# An antibody Fv against a phage virion structural protein

The only tryptophan in the site studied here lies in a loop, flanked by asparagines, beside β-strands that mix aliphatic, polar and charged side chains. The site belongs to a virion structural protein from an unclassified Caudoviricetes phage, and the sequence may represent just one of its domains. All structures and outcomes below were computed, and none was verified by experiment.

Target sequence: MSWILATIVSTGAIGELPVVKEEEVSVSSIEVCRAIIDQHSSLYTRNNWNISYHRGDNSELHVINTNRTTKIIFVCKEKK

Starting Fv: VH: DVQLQESGPSLVKPSQTLSLTCSVTGDSITSDGWSWIRKFPGNRLEYMGYVDTNGDTYYNPSLKSRISITRDTSKNQYYLDLNSVTTEDTATYYCANVFLDYWGQGTLVTVSA VL: DIVLTQSPATLSVTPGNSVSLSCRASQSVSSELHWYQQKSHESPRLLIKYASIRVSGIPSRFRGRGRGTRFRLSINSVETEDFGMYFCQQDLFFPYTFGGGTKLEIK

The two are predicted to dock like this:
């Protein structure tokens, strides 16, 4: 029925234990969640991050900066 | 529709270099990162390493600098070179994107004298 | 390296019954734990990402749950096409690692 935008932020050098932060924000619909993820996809593309964007029932965006110190995952989840 | 296909020799002698090619169709290899994974006899999977969208490489320390992953953006291909192989390198080798949601069909490489 | 321990190693089931597969990580991987199916002579197929998110096209009888060090994959009403190997995989800490697998076979 309701939807969550989940954000997972991992910071730290490759090969080291990263600091991980997770947030979940309620959103009113999958369409709202996808619109937010679309905005992030545009932002990180313009800033030359490495991205992977999978549009589907649970839209998902993975971004990692060029020196691999930050990885961010945005995902739409249906709330049970 | 992204597709990956491994190619290369199925038999390599010990001490030689194992060289494989992954051909990518349906997307540019500069829009994602690309991995090599291998599956040993007995169903053990090992993540070997990847090349990111900037061409930087990251290797499993277990391979101790024997590994090299490169790409040719004009051919839309990326490559695995594994130096100084032994019979313990016998495995099915897979190419995949870095997020492991697109996989090639795999190629068995046997290392035998 | 993060060790992922899957249990049981083999799970025999009659089609129509439900099963649960376990994956335990040697240290917390948060929710960055993914499940793959691999049938004979095929490449791995991603089923569940981030512990609980079904990939598009995966039947709803597959459900994942867990966080931290303990994860489960449930298959409700197993169908004949579900038999094969199942692997968990983590990608929070490099090198990324896989579990040893659970073989799901017909009883």
């Amino acid at each position: 029925m309701s939807w969550i935008l989940a954000t997972i932020v991992s910071t730290g050098a490759i090969g080291e234990l990263p600091v991980v932060k997770e947030e979940e924000v309620s959103v009113s619909s999958i369409e709202v969640c996808r619109a937010i993820i679309d905005q992030h996809s545009s932002l990180y593309t313009r800033n030359n991050w490495n991205i992977s964007y999978h549009r589907g029932d649970n839209s998902e965006l993975h971004v990692i900066n060029t020196n691999r110190t930050t990885k961010i995952i945005f995902v739409c989840k249906e709330k049970k | 529709d992204v597709q990956l296909q491994e190619s290369g020799p199925s038999l390599v002698k010990p001490s030689q270099t194992l060289s494989l090619t992954c051909s990518v169709t349906g997307d540019s290899i500069t829009s994602d990162g690309w991995s090599w994974i291998r599956k040993f006899p007995g169903n053990r999977l090992e993540y070997m390493g990847y090349v990111d969208t900037n061409g930087d490489t990251y290797y499993n320390p277990s391979l101790k600098s024997r590994i090299s992953i490169t790409r040719d953006t004009s051919k839309n291909q990326y490559y695995l070179d594994l130096n100084s192989v032994t019979t313990e390198d016998t495995a099915t080798y897979y190419c995949a994107n870095v997020f492991l949601d697109y996989w090639g069909q795999g190629t068995l490489v046997t290392v035998s004298a | 390296d993060i060790v992922l321990t899957q249990s049981p190693a083999t799970l025999s089931v009659t089609p129509g019954n439900s099963v649960s597969l376990s994956c335990r990580a040697s240290q917390s991987v948060s929710s960055e734990l993914h499940w793959y199916q691999q049938k004979s002579h095929e490449s791995p197929r991603l089923l569940i990402k981030y512990a609980s998110i079904r990939v598009s096209g995966i039947p709803s009888r597959f459900r994942g749950r867990g966080r931290g060090t303990r994860f489960r994959l449930s298959i409700n009403s197993v169908e004949t096409e579900d038999f094969g190997m199942y692997f968990c995989q983590q990608d929070l800490f490099f090198p990324y690692t896989f579990g040893g697998g659970t073989k799901l076979e017909i009883k």

Numbering is sequential along each chain. Binder residues are marked VH or VL, and unmarked residues belong to the target. A script chose the mutations, and each mutant was compared with the template, the best design up to that point.

## CDR-L1 and the heavy-chain loops

The first mutation was VL serine 30 to aspartate, in CDR-L1. The starting Fv could not be placed reliably on the target, so the serine had no assignable partners. Due to this mutation, the predicted interaction was undermined. The mutant's placement was just as uncertain, leaving no contacts to explain the result, and it was discarded.

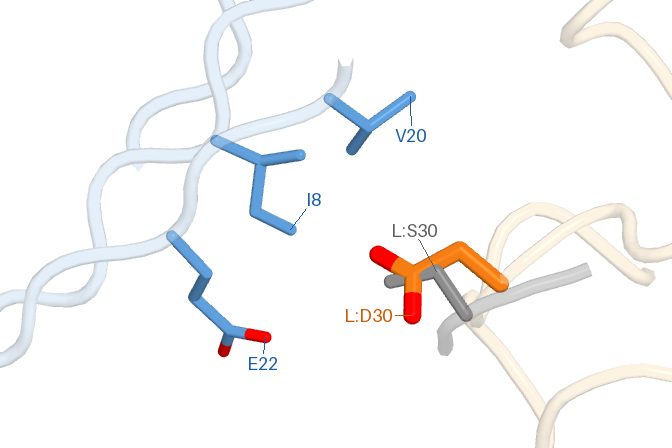
VL serine 30 to aspartate near Ile8, Val20 and Glu22, with the old side chain in gray, the new one in orange and target residues in blue. Here and below, any dashes link polar atoms that lie close in one sampled model; the description keeps to bonds found in a majority of the models.

VH aspartate 101 to histidine altered CDR-H3, again at a residue with no assignable contacts. With this mutation, the modeled association seemed to improve greatly, and the mutant became the template. A defined pose emerged, in which the histidine lay against His54 and hydrogen-bonded to Glu60. An acid had probably been a poor neighbor for that glutamate, whereas an imidazole could donate a hydrogen bond to it.

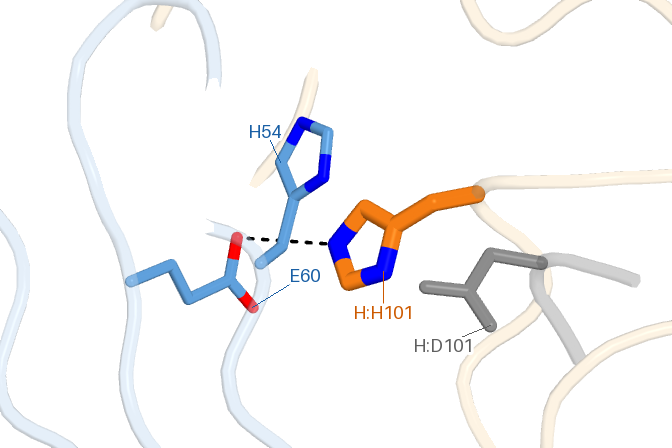
VH aspartate 101 to histidine, with His54 and Glu60.

The next mutant combined VH tyrosine 58 to aspartate, in CDR-H2, with VH phenylalanine 99 to leucine, in CDR-H3. The tyrosine had rested against Arg68 and hydrogen-bonded to it, and the phenylalanine had touched Ser52 and His62. In the model, the pair appeared to enhance binding, and both were carried forward. VH Asp58 formed a salt bridge with Arg68, while VH Leu99 extended its position's reach to Tyr53, His54 and Glu60. VH His101 also gained a hydrogen bond to His54, although VL Ser31 lost one to Glu22. Either charge pairing or a closer fit of the leucine could account for the gain.

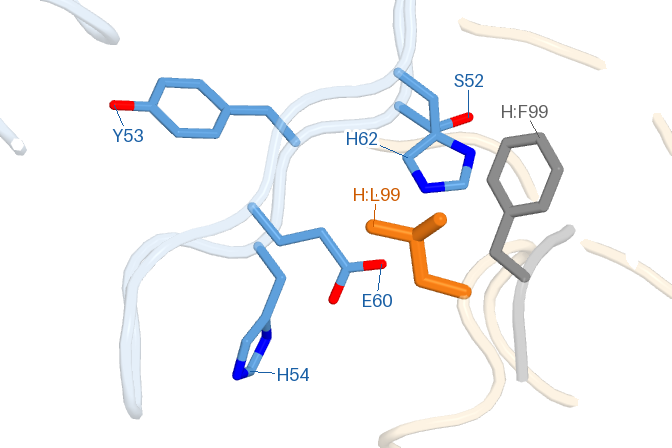
VH phenylalanine 99 to leucine, with Ser52, Tyr53, His54, Glu60 and His62.

## The target's loops and the edge of the sheet

VL serine 56 to isoleucine replaced a CDR-L2 residue whose backbone hydrogen-bonded to Asp57. The mutation appeared to impair predicted binding and was not kept. The isoleucine leaned on Asp57 and Asn58, the backbone bond moved to Asn58, and VL gained nonpolar contacts elsewhere. These contacts did not explain the decline, though a hydrophobic side chain may have been ill suited to so polar a loop.

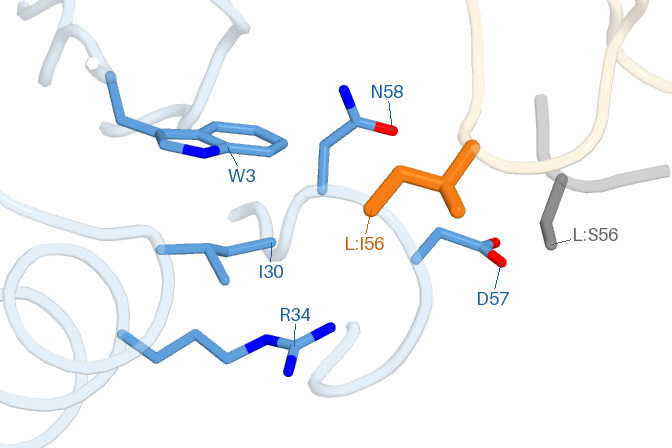
VL serine 56 to isoleucine, with target residues including Asp57 and Asn58.

VH threonine 53 to leucine, in CDR-H2, was paired with VL leucine 92 to aspartate, in CDR-L3. The threonine had touched Ile51 and hydrogen-bonded to its backbone, while the leucine had only grazed Ser10, Val20 and Lys71. This variant was predicted to be a weaker binder than the template and was set aside. VH Leu53 still touched Ile51, now bonding backbone to backbone, and VL Asp92 no longer reached Val20. The cost may have come from losing the threonine hydroxyl or from putting a charge near the valine.

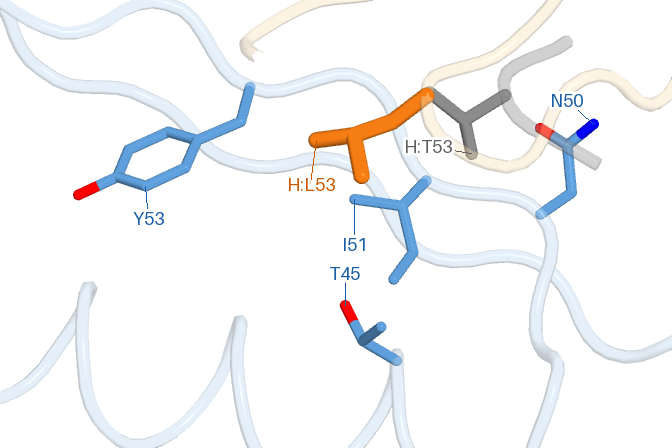
VH threonine 53 to leucine, with Thr45, Asn50, Ile51 and Tyr53.

Another mutant joined VH glycine 33 to histidine, in CDR-H1, with VH asparagine 54 to tyrosine, in CDR-H2. The glycine had skimmed Ile51 and Ser52, and the asparagine had hydrogen-bonded to Asn50 and to the backbone of Asn48 and Trp49. The predicted interaction was essentially undisturbed by these mutations, so the template stood. Both new rings met Asn50, and the tyrosine also touched Asn48. New hydrogen bonds formed to Asn50 and Ser52, but VH Thr57 lost its backbone bond to Arg68, so gains and losses may have canceled.

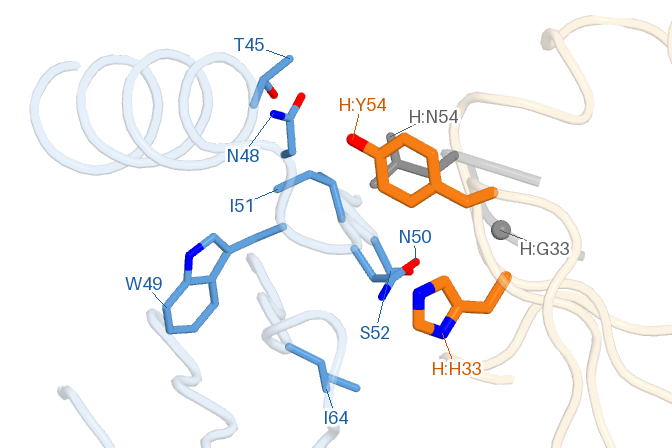
VH asparagine 54 to tyrosine and VH glycine 33 to histidine, with target residues including Asn48, Trp49, Asn50, Ile51 and Ser52.

VH asparagine 54 to lysine was then combined with VL serine 30 to leucine. The asparagine had the hydrogen bonds just described, and the serine had one to Glu22. With these mutations, the computed association seemed to improve, and both entered the template. The lysine bonded to the Asn48 backbone and to Thr66 while lying along Asn48 and Asn50, and the leucine settled against Ile8 and Val20. A long hydrogen-bond donor plausibly suited the polar loops, and an aliphatic group the hydrophobic patch, but neither was tested alone.

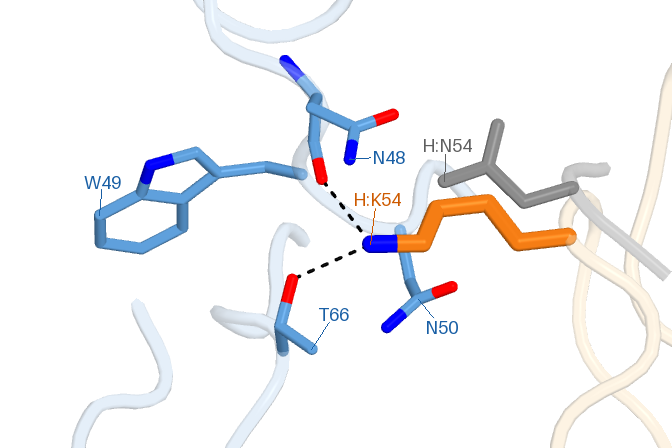
VH asparagine 54 to lysine, with Asn48, Trp49, Asn50 and Thr66.

## The strands around Glu60 and His62

VL tyrosine 50 to glutamate replaced a CDR-L2 residue that hydrogen-bonded to Glu60 and His62 and lay across Glu60, Ile73 and Val75. The modeled mutation appeared to impair binding severely and was rejected. The glutamate retained only the Val75 contact and sat near Glu60, as VL Glu32 and VL Asp91 now also did. VH Leu99, VH His101 and VL Lys49 all lost contacts with Glu60. Charge repulsion probably compounded the loss of the ring and its hydroxyl.

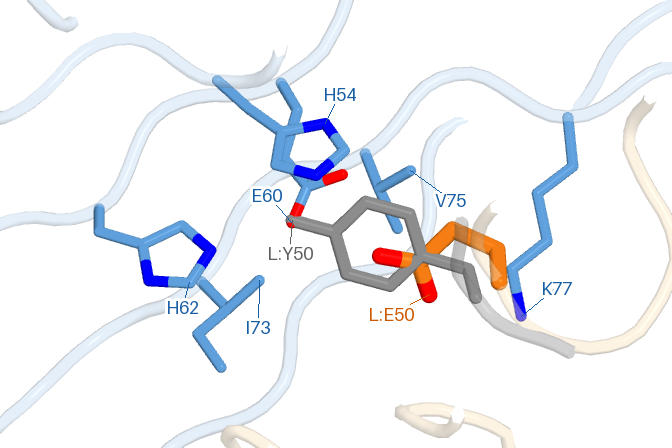
VL tyrosine 50 to glutamate, with His54, Glu60, His62, Ile73, Val75 and Lys77.

VL tyrosine 50 to phenylalanine changed the same residue, this time alongside VL valine 55 to histidine, where the valine had touched Asp57. The pair appeared to impair predicted binding greatly, and neither was retained. The mutant could no longer be placed with confidence. Phenylalanine keeps the ring but lacks the hydroxyl, which suggested that the bonds to Glu60 and His62 mattered, although the histidine could also have been responsible.

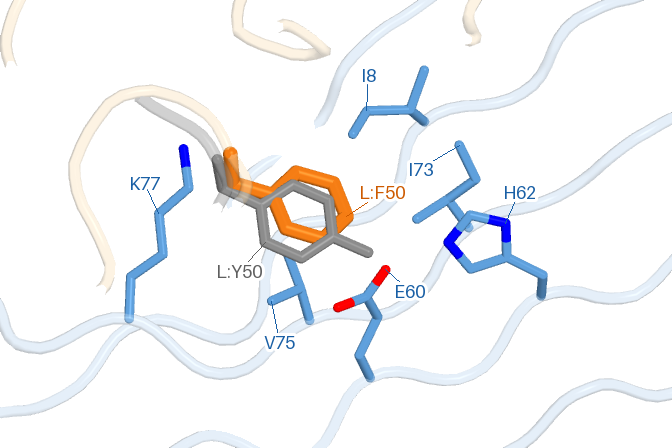
VL tyrosine 50 to phenylalanine, with Ile8, Glu60, His62, Ile73, Val75 and Lys77.

VH histidine 101 to aspartate restored the starting residue, removing an imidazole that touched His54 and bonded to Glu60. As a variant of the template, it was predicted to be a much weaker binder, and the histidine stayed. The aspartate bonded to His54 and the Arg55 backbone but not to Glu60. VL Lys49 also lost Glu60, and VL Tyr50 lost Ile73. The new bonds apparently could not replace a donor to Glu60, in agreement with the earlier, opposite mutation.

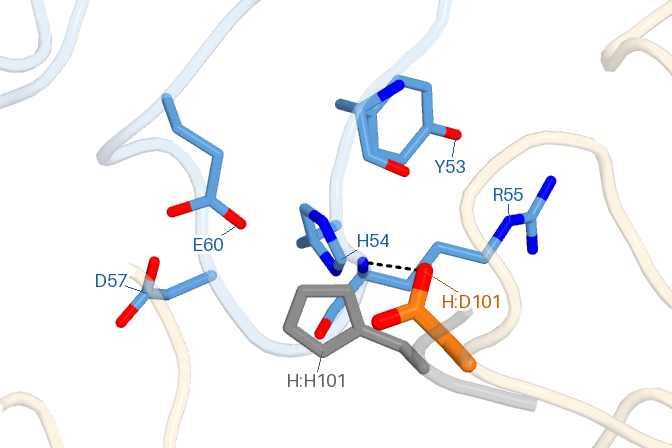
VH histidine 101 to aspartate, with Tyr53, His54, Arg55, Asp57 and Glu60.

VH aspartate 32 to glutamate, in CDR-H1, accompanied VH leucine 99 to glutamate. The aspartate had merely brushed Ile51, Ser52 and Tyr53, whereas the leucine had sat against Ser52, Tyr53, Glu60 and His62. Due to these mutations, the predicted interaction was badly undermined, and the template was unchanged. No reliable pose remained. An acid in the leucine's place beside Glu60 was the likelier cause, though its effect was not isolated.

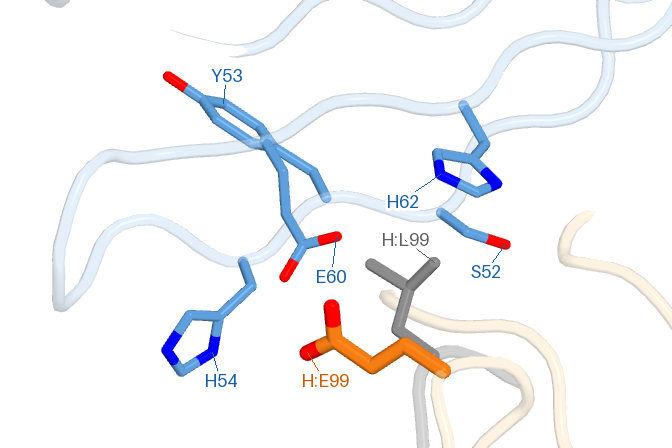
VH leucine 99 to glutamate, overlaid on the template's pose, with Ser52, Tyr53, His54, Glu60 and His62.

## The Ile8 patch and the Ser52 strand

VL glutamate 32 to alanine shortened a CDR-L1 side chain that lay against Ile8 and Ile73. With this mutation, the predicted association seemed to improve, and the mutant became the template. The alanine itself hardly reached Ile73, but VL Leu30 gained contacts with Lys21 and Glu22, and the VL Ser31 backbone bonded to Glu22. Removing a carboxylate from a hydrophobic surface probably let the loop settle closer. This apparently outweighed losses in CDR-H2, including a salt bridge between VH Asp52 and Arg68.

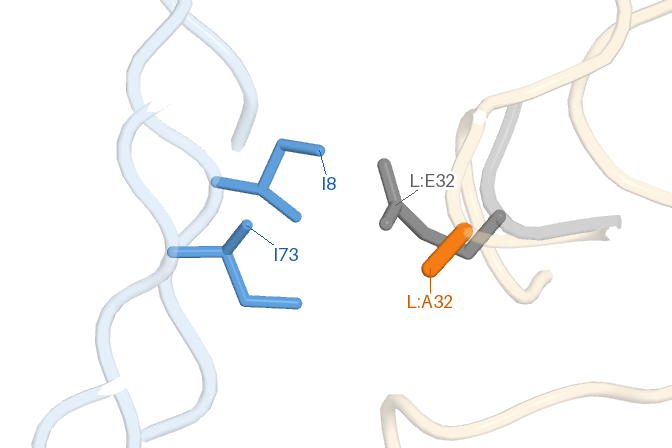
VL glutamate 32 to alanine, with Ile8 and Ile73.

VL leucine 30 to isoleucine exchanged isomers at a position touching Ile8, Val20, Lys21 and Glu22. In the model, it appeared to leave binding about the same, and the leucine was kept. The isoleucine touched the same residues, although VL Ser31 lost its hydrogen bonds to Glu22. Aliphatic character seemed to matter more here than branching.

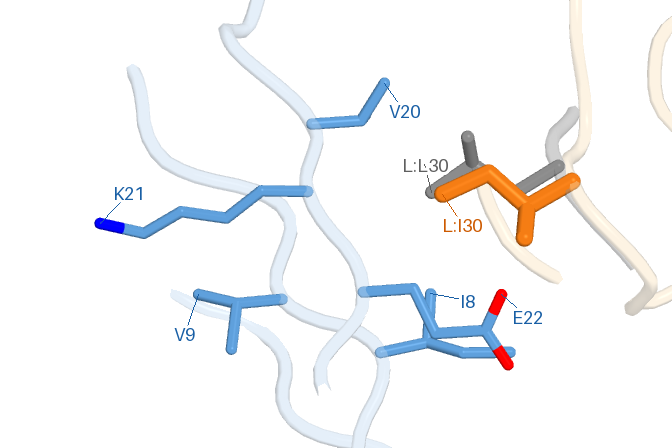
VL leucine 30 to isoleucine, with Ile8, Val9, Val20, Lys21 and Glu22.

VH leucine 99 to aspartate was tested with VL serine 56 to asparagine. The leucine had spanned Ser52, Tyr53, His54, Glu60 and His62, and the serine's backbone had bonded to Asp57. The combination appeared to impair modeled binding sharply and was dropped. The asparagine preserved the bond to Asp57. The aspartate bonded to Ser52 but gave up the leucine's packing and lay close to Glu60, and VH His101 lost its hydrogen bond to His54. As before, an acid at VH position 99 was the probable, though unproven, cause.

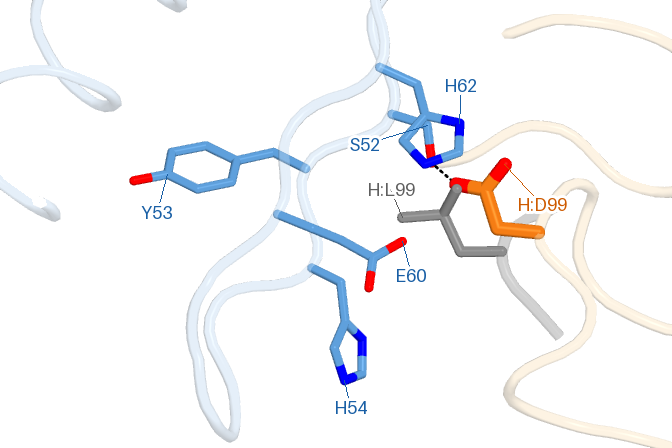
VH leucine 99 to aspartate, with Ser52, Tyr53, His54, Glu60 and His62.

## The flanks at Pro18 and Arg68

VL phenylalanine 93 to leucine removed a CDR-L3 ring that rested on Pro18 and Val20. This variant was predicted to bind about as well as the template and did not replace it. The leucine kept Pro18 but lost Val20, suggesting that a smaller hydrophobic group sufficed.

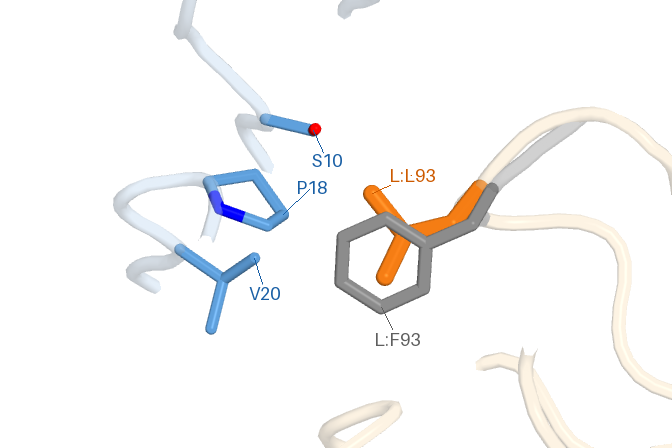
VL phenylalanine 93 to leucine, with Ser10, Pro18 and Val20.

VH tyrosine 50 to histidine changed a CDR-H2 residue in only marginal contact with Asn50, Ile64 and Arg68. The mutation left the computed interaction largely undisturbed and was not adopted. The histidine made no consistent contact with the target, so the position probably contributed little.

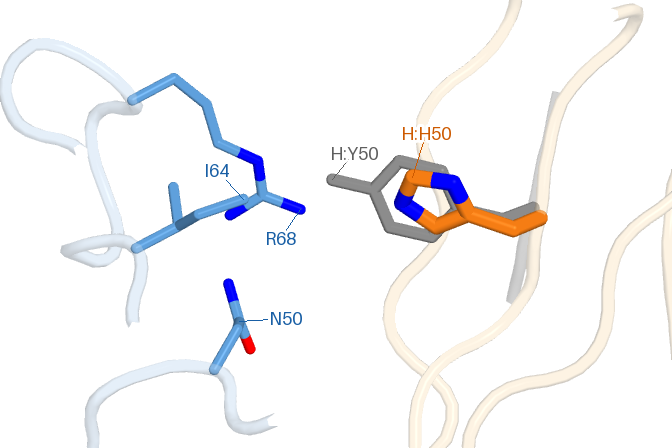
VH tyrosine 50 to histidine, with Asn50, Ile64 and Arg68.

VH threonine 57 to serine removed a methyl group from a CDR-H2 residue whose backbone bonded to Arg68. With this mutation, the predicted association seemed to hold, and the template was retained. The backbone bond persisted, presumably because it did not depend on the methyl group. VH Asp52 regained its salt bridge to Arg68 and VL Lys49 lost contact with Glu60, with no evident net effect.

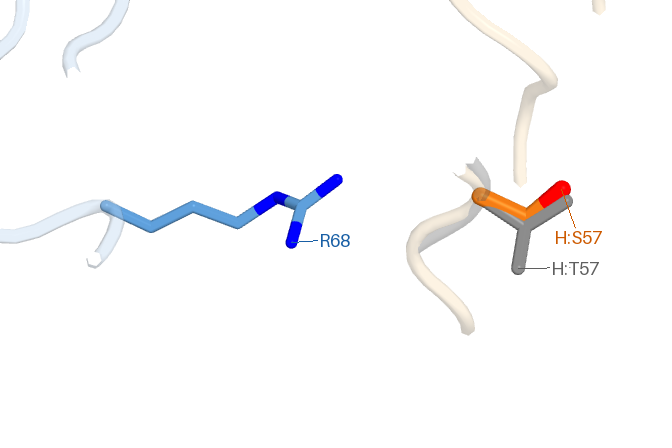
VH threonine 57 to serine, with Arg68.

## The interface as a whole

The best design was the template established by VL glutamate 32 to alanine, which also carried VH Lys54, VH Asp58, VH Leu99, VH His101 and VL Leu30. It was predicted to bind far better than the starting Fv, and its interface was modeled with confidence.

Final Fv: VH: DVQLQESGPSLVKPSQTLSLTCSVTGDSITSDGWSWIRKFPGNRLEYMGYVDTKGDTDYNPSLKSRISITRDTSKNQYYLDLNSVTTEDTATYYCANVLLHYWGQGTLVTVSA VL: DIVLTQSPATLSVTPGNSVSLSCRASQSVLSALHWYQQKSHESPRLLIKYASIRVSGIPSRFRGRGRGTRFRLSINSVETEDFGMYFCQQDLFFPYTFGGGTKLEIK

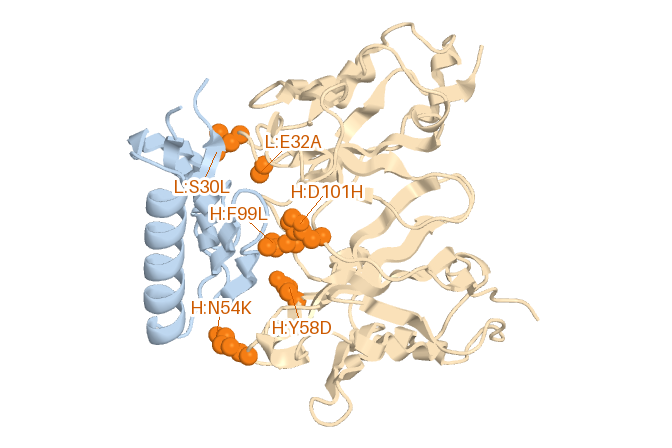
The final complex, with the target in pale blue, the binder in pale orange and side chains that differ from the start as orange spheres.

The predictions favored a binder organized around Glu60 and its neighbors His54 and His62. This center was best served by hydrogen-bonding rings at VH His101 and VL Tyr50, an uncharged, aliphatic side chain at VH Leu99, and a salt bridge from the framework residue VL Lys49. On the hydrophobic surface of Ile8, Val20 and Ile73, the models favored leucine or isoleucine at VL position 30 and a small, neutral residue at VL position 32, with VL Leu92 and VL Phe93 extending the cover toward Ser10 and Pro18. At the polar edges, VH Asp58 paired with Arg68 and VH Lys54 bonded to the Asn48 backbone, although each arrived with a second mutation. Conservative changes were tolerated at VH positions 50 and 57 and VL position 93.

Above all, the predictions argued against acids near Glu60, at VH positions 99 and 101 or VL position 50. They also disfavored an acid against the isoleucines, isoleucine at VL position 56 and, less certainly, removal of the VL Tyr50 hydroxyl.